Side-chain recognition at a fungal EH domain

The target was the EH domain of Increased rDNA silencing protein 4 from Pyricularia oryzae: ERRRYEALWASNRGLLLPPKDGGVGQQHQQQQPEDLVANVVVRDLWSRSRLPHDELAEVWDLVDLGRRGSLSKEEFVVGMWLIDMRLRGRKIPPRVSQSVWDSVKGL

The starting design was a two-helix minibinder of 68 residues: SRRRRIWLRFLRLQLQQIQEMLAILRRQLANPGAYSARERRRIRAQIALLRRWRREVRRDMAEVAAEN

Predicted structure:
């Protein structure tokens, strides 16, 4: 399951982000790093679950630790896990434990 | 509700991100000679996709506003 989430991240990271050769020396348009998944891309993926918008918003709120509307690899993987949990009939927890975050650290 | 406010906030962030990305991509197309024909085709495809998603985000924002 984690391998599937990582494969989805790899396929979607950096999508719609501009190439890095915008500025020389000082790159003011610093990459929203190639490792991020744009929130619009995540929206498209998670909507395929057919879960209600308010449940998708809850998952967003739980994993968007950077509060910038784009997900890191770790945030994306935990979000996918929460979506799958919900699809299997389990409730979305009110918060994601630190042990879960620790388990995906360094991915 | 709280979930409604969270969803609307992320819709606003989505719209802002789309607009910023469109501005960058359009600037890239306006730079003659900087990109190959293949790269320009990819950039145009990205712009078309972003325009479609912008319409969808705006539709969702209107639906949230109408539900209240």
């Amino acid at each position: 399951e984690r391998r599937r989430y990582e494969a989805l991240w790899a396929s979607n990271r950096g999508l719609l982000l501009p190439p890095k050769d915008g500025g020389v020396g000082q790159q003011h348009q610093q990459q929203q790093p190639e490792d991020l998944v744009a929130n619009v891309v995540v929206r498209d993926l998670w909507s395929r679950s057919r879960l209600p918008h308010d449940e998708l918003a809850e998952v967003w709120d739980l994993v968007d630790l950077g509060r910038r509307g784009s997900l890191s690899k770790e945030e994306f993987v935990v979000g996918m896990w929460l979506i799958d949990m919900r699809l299997r009939g389990r409730k979305i927890p009110p918060r994601v434990s630190q042990s879960v975050w620790d388990s995906v650290k360094g991915l | 509700s709280r979930r409604r406010r969270i969803w609307l906030r992320f819709l606003r962030l989505q719209l802002q991100q789309i607009q910023e990305m469109l501005a960058i991509l359009r600037r890239q197309l306006a730079n003659p000679g900087a990109y190959s024909a293949r790269e320009r085709r990819r950039i145009r495809a990205q712009i078309a996709l972003l325009r479609r998603w912008r319409r969808e985000v705006r539709r969702d924002m209107a639906e949230v506003a109408a539900e209240n």

The site on the target ran from a nonpolar patch (L16, L17, P18, A38 and V40), through a polar middle (N39, R43 and D44), to a helix on which H53, A57 and W60 lay among the acidic D54, E58 and D61. The binder laid its first helix along this surface, with further contacts from its second. All structures and outcomes described here were computed, so they are forecasts of binding and not measurements.

The first mutant combined F10->W, G33->A and D60->E, and it outperformed the starting design in silico by a wide margin. In the binder's first helix, F10 had rested against target W60. The larger indole kept that contact, reached target R43, L56 and A57, and hydrogen-bonded to N39. In the second helix, E60 preserved a salt bridge to target R43 and added a hydrogen bond to target H53. Loop position 33 made no lasting contact, so the other two substitutions were the likelier contributors, though neither was tested alone. All three were carried forward in the new running best.

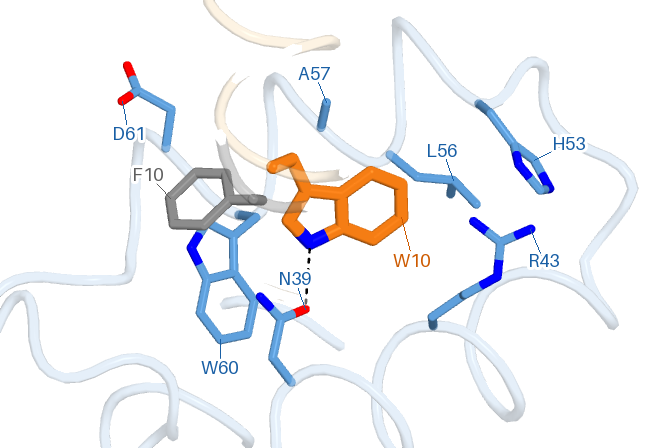
F10->W near target N39, R43, L56, A57 and W60, with the old side chain gray, the new one orange and target residues blue. Throughout, dashed lines are the polar contacts of just the one model drawn; a bond that most other predictions lack is treated as absent in the text.

With I24->W, Y35->K and V57->W, predicted affinity was essentially unchanged, and the running best stood. Binder I24 had touched target P18, whereas tryptophan covered the loop from L16 to P19. Binder W57 added target V40 to the valine's contact with R43, and position 35 stayed clear of the interface. Some packing was lost at the binder's N-terminal end, and the added bulk brought no net benefit.

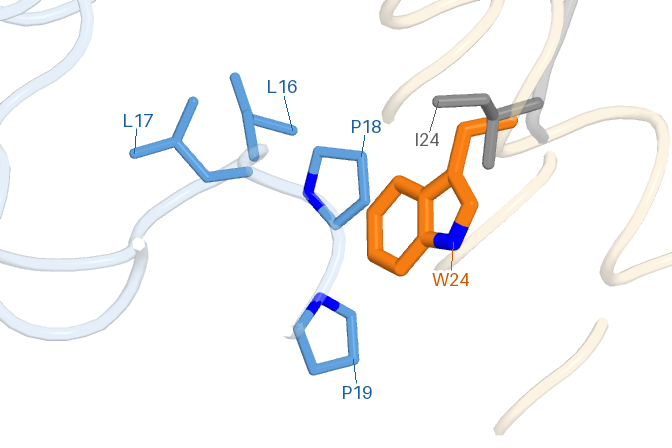
I24->W beside target L16, L17, P18 and P19.

The pair I6->R and Q14->E scored far below the running best. Binder I6 had lain against target A57, E58 and D61, and Q14 had hydrogen-bonded to target N39 and R43. The mutant could not be placed reliably on the target, leaving no new contacts to interpret. One possible cause was that glutamate, unlike glutamine, offers no side-chain hydrogen-bond donor.

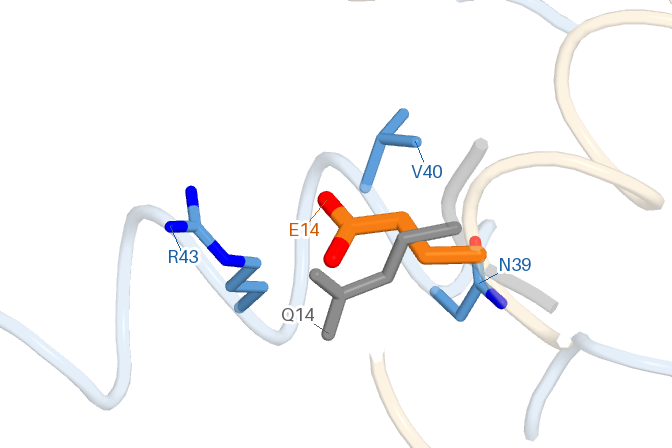
Q14->E with target N39, V40 and R43.

A mutant carrying L13->S and M21->W came out level with the running best and was set aside. Binder L13 had only grazed target N39 and W60, and serine formed a hydrogen bond to N39. Tryptophan extended the methionine's contacts with target L16 and L17 to P18, A38 and V40, and bonded to the L16 backbone. Small losses elsewhere may have offset these additions.

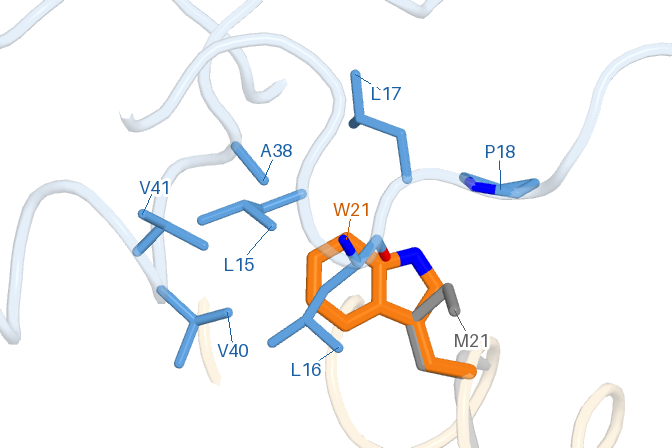
M21->W among target L16, L17, P18, A38 and V40.

Predicted affinity decreased sharply with I6->Y and W53->E. Tyrosine met the same target residues as isoleucine had. Binder W53, in the second helix, had spanned target L16, V40 and D44, but glutamate retained only the packing against V40 and put a negative charge near D44. Lost nonpolar cover and charge repulsion were plausible causes, although the tyrosine may also have contributed.

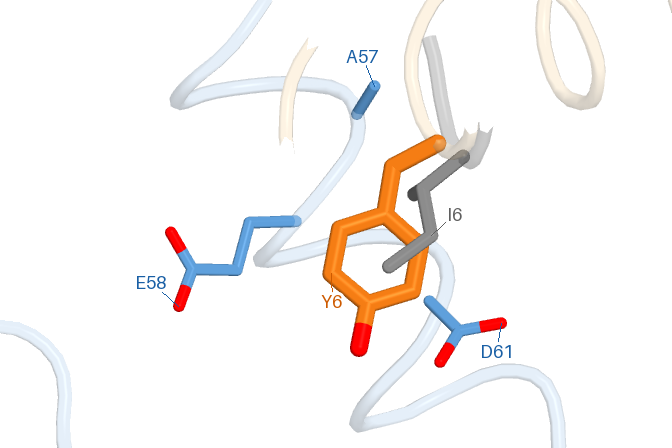
I6->Y against target A57, E58 and D61.

When I6->R accompanied W53->E, the mutant also underperformed the running best in silico, though less severely. Binder E53 again sat near target D44, while R6 kept the isoleucine's contacts and formed a salt bridge to target E58. Since this mutant differed from the preceding one only at position 6, arginine appeared to suit that acidic edge better than tyrosine.

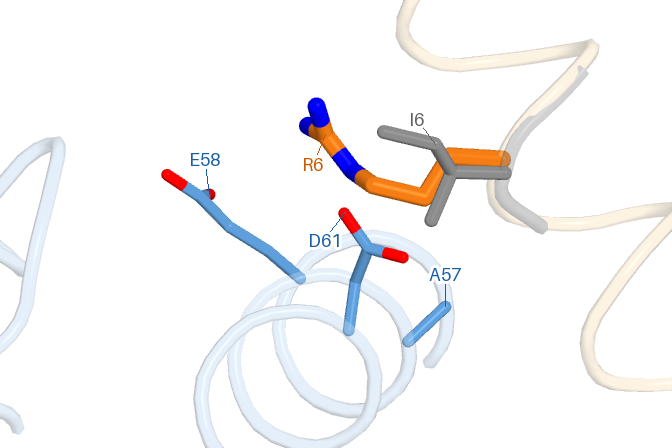
I6->R against target A57, E58 and D61.

The substitutions R3->F and M21->I were predicted to be neutral together and were not kept. Phenylalanine gave up the arginine's salt bridge to target D54 and merely brushed E58. Isoleucine held target L16 but no longer reached L17. Neither lost contact seemed essential.

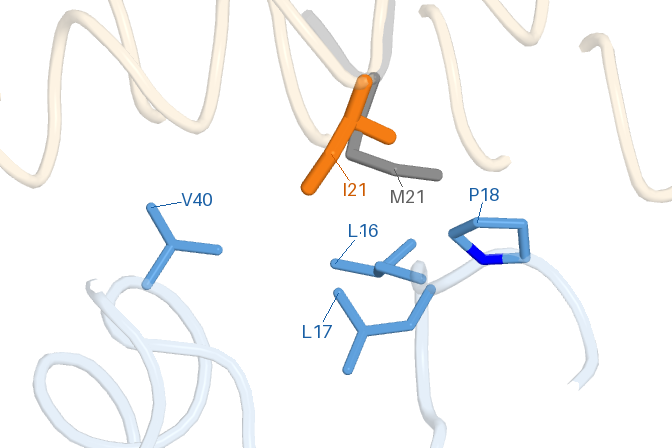
M21->I near target L16, L17, P18 and V40.

Together, W7->K, Q14->E and W53->M were expected to hurt binding greatly. Binder W7 had covered target H53, D54 and A57, whereas lysine engaged only D54, with a salt bridge. Binder E14 exchanged the glutamine's hydrogen bonds for a salt bridge to target R43, and M53 kept target V40 but lost L16 and D44. The new charge pairs apparently could not replace the aromatic packing and amide hydrogen bonds, perhaps because charged groups are costly to remove from water.

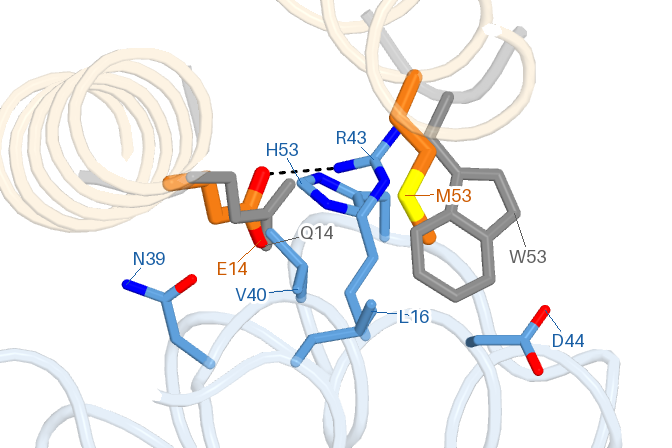
Q14->E and W53->M with target L16, N39, V40, R43 and D44.

The mutant with W7->R and E60->D scored slightly below the running best. Arginine stayed against target H53 and D54 but left A57, and it approached the similarly charged target R43. The shorter aspartate at binder position 60 kept its salt bridge to target R43 but lost H53. Either change could have accounted for the small decline.

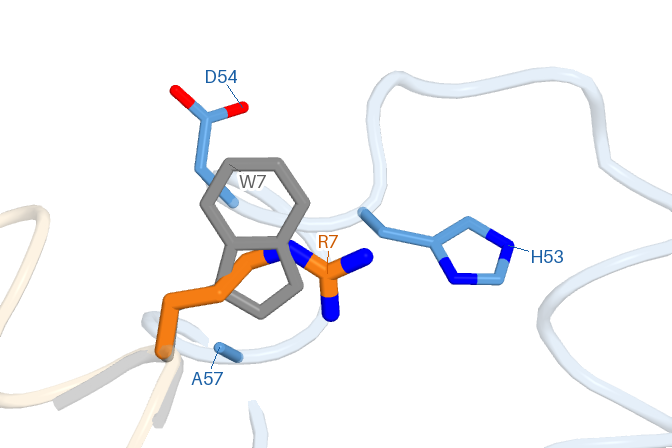
W7->R beside target H53, D54 and A57.

A large decrease in predicted affinity followed W7->K, M21->Y and W53->R. Lysine again touched only target D54, while tyrosine gained target P18 and a hydrogen bond to the L17 backbone. Binder R53 paired with target D44, but it lost L16 and lay close to the positive R43. Acidic, basic and flexible nonpolar replacements for binder W53 had thus all appeared in poorer mutants. This suggested that the broad ring mattered, although it was never changed alone.

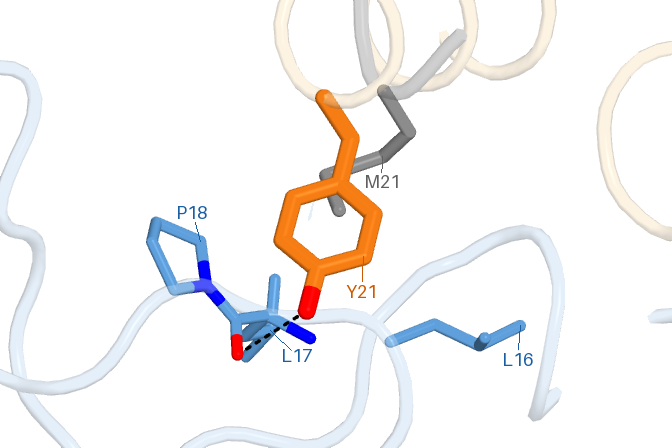
M21->Y beside target L16, L17 and P18.

The combination of W7->H and Q14->N outperformed the running best in silico and replaced it. Histidine kept the tryptophan's contacts with target H53, D54 and A57 using a smaller, more polar ring. Asparagine likewise kept the hydrogen bonds to target N39 and R43 on a shorter side chain. Nearby, binder L13 settled against target W60 and binder Q17 gained a hydrogen bond to target N39, although binder W10 lost its own. The smaller residues may have let the helix seat more closely.

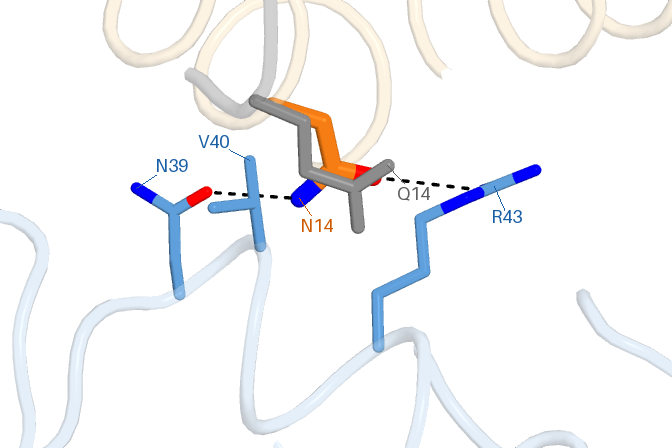
Q14->N with target N39, V40 and R43.

Made on this new background, R2->H, H7->F and N14->A scored far below the running best. Binder position 2 lost its salt bridge to target E58, and phenylalanine met the same residues as H7. Alanine, unable to reproduce the asparagine's hydrogen bonds, scarcely reached target N39 and R43. That loss was a likely cause, since the R2 bridge had disappeared from earlier mutants without penalty, but a cost from the less polar ring could not be excluded.

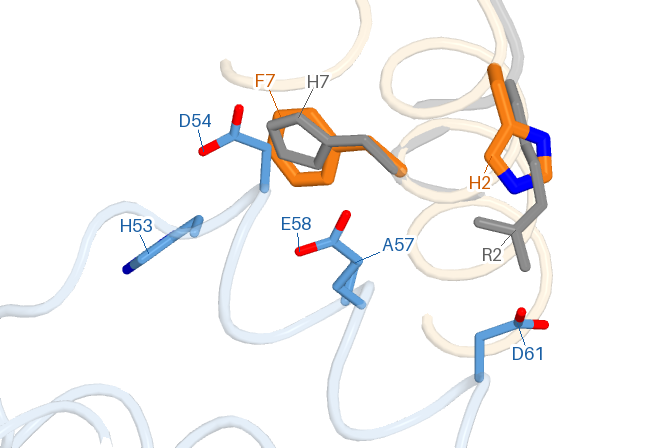
H7->F and R2->H with target H53, D54, A57, E58 and D61.

Introducing R3->K and L13->T left predicted affinity about where it was, and the running best was retained. Lysine did not maintain the salt bridge to target D54. Threonine leaned on target N39 in place of W60, and the backbone hydrogen bond to N39 survived. The salt bridges from binder R2 and R9 also lapsed, again suggesting that these peripheral pairs contributed little.

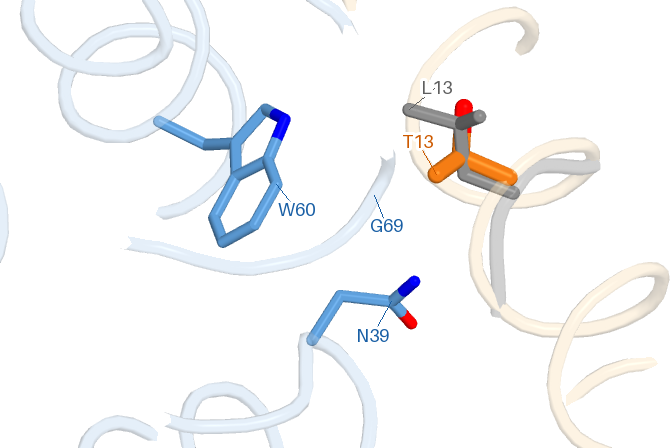
L13->T near target N39, W60 and G69.

Predicted affinity increased with Q17->H and R42->E, and this mutant became the running best. Binder Q17 had hydrogen-bonded to target N39, V40, G69 and S70. Histidine bonded instead to the backbone of target L16 while remaining against A38, N39 and V40. Binder L13 and I24 also gained packing. Position 42 had no stable contact before or after, which made histidine the likelier cause without proving it. The fit of its ring may have mattered more than the number of hydrogen bonds.

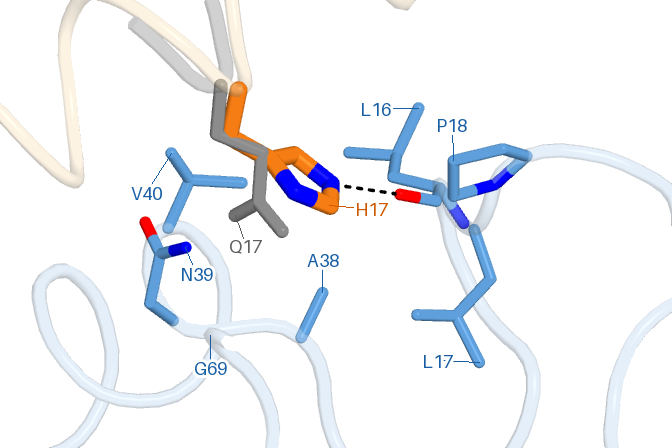
Q17->H among target L16, A38, N39, V40 and G69.

The substitutions I6->H and L13->Y were expected to hurt binding and were not adopted. Histidine only skimmed target A57 and D61, where isoleucine had rested. Tyrosine kept target G69 and made a backbone hydrogen bond to N39, but lost the leucine's packing against N39 and W60. Looser contact at either position could have explained the decline.

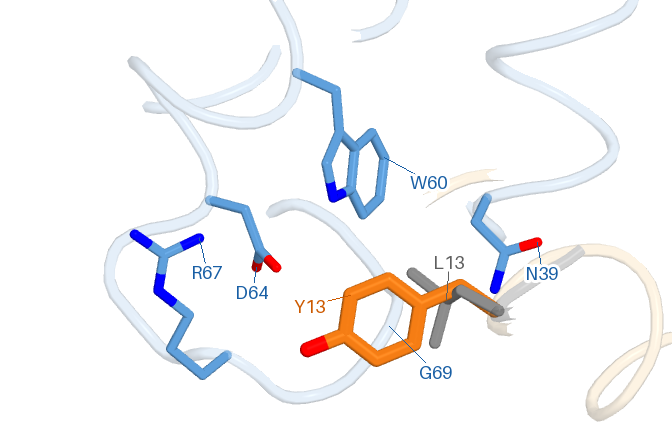
L13->Y near target N39, W60 and G69.

The best design overall therefore carried W7->H, F10->W, Q14->N, Q17->H, G33->A, R42->E and D60->E. It scored far above the starting design, and its interface was modelled with confidence.

Its sequence was: SRRRRIHLRWLRLNLQHIQEMLAILRRQLANPAAYSARERREIRAQIALLRRWRREVRREMAEVAAEN

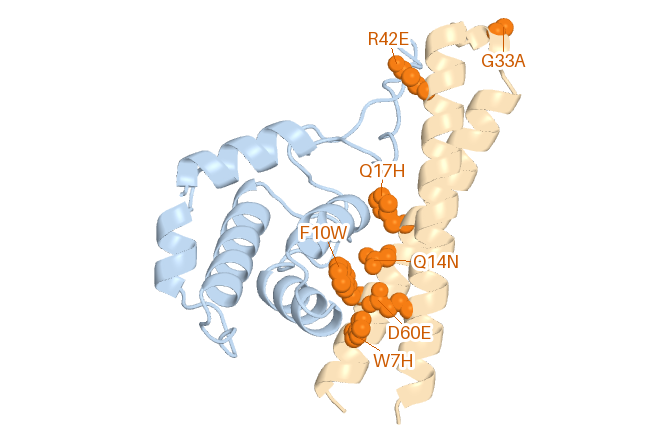
The whole final complex, with the target pale blue, the binder pale orange and side chains that differ from the start as orange spheres.

The predictions favored a binder built around two tryptophans, W10 against target R43, L56, A57 and W60, and W53 across target L16, V40 and D44. Around them they favored compact polar groups: an amide at position 14 bonding to target N39 and R43, a histidine at 7 against target H53, D54 and A57, and another at 17 reaching the target L16 backbone. Glutamate at 60 linked target R43 and H53, and aliphatic residues at 6 and 13 completed the packing, although 13 also tolerated small polar ones. Because substitutions came in groups, these assignments remained inferences.

The predictions disfavored combinations that removed the ring at binder position 53, put glutamate or alanine at 14, or placed lysine or arginine at 7. Larger residues at 21 and 24 brought no evident gain, and the salt bridges near the binder's N-terminus appeared dispensable. On this surface, trading a well-seated ring or amide for a new charge pair was not expected to help.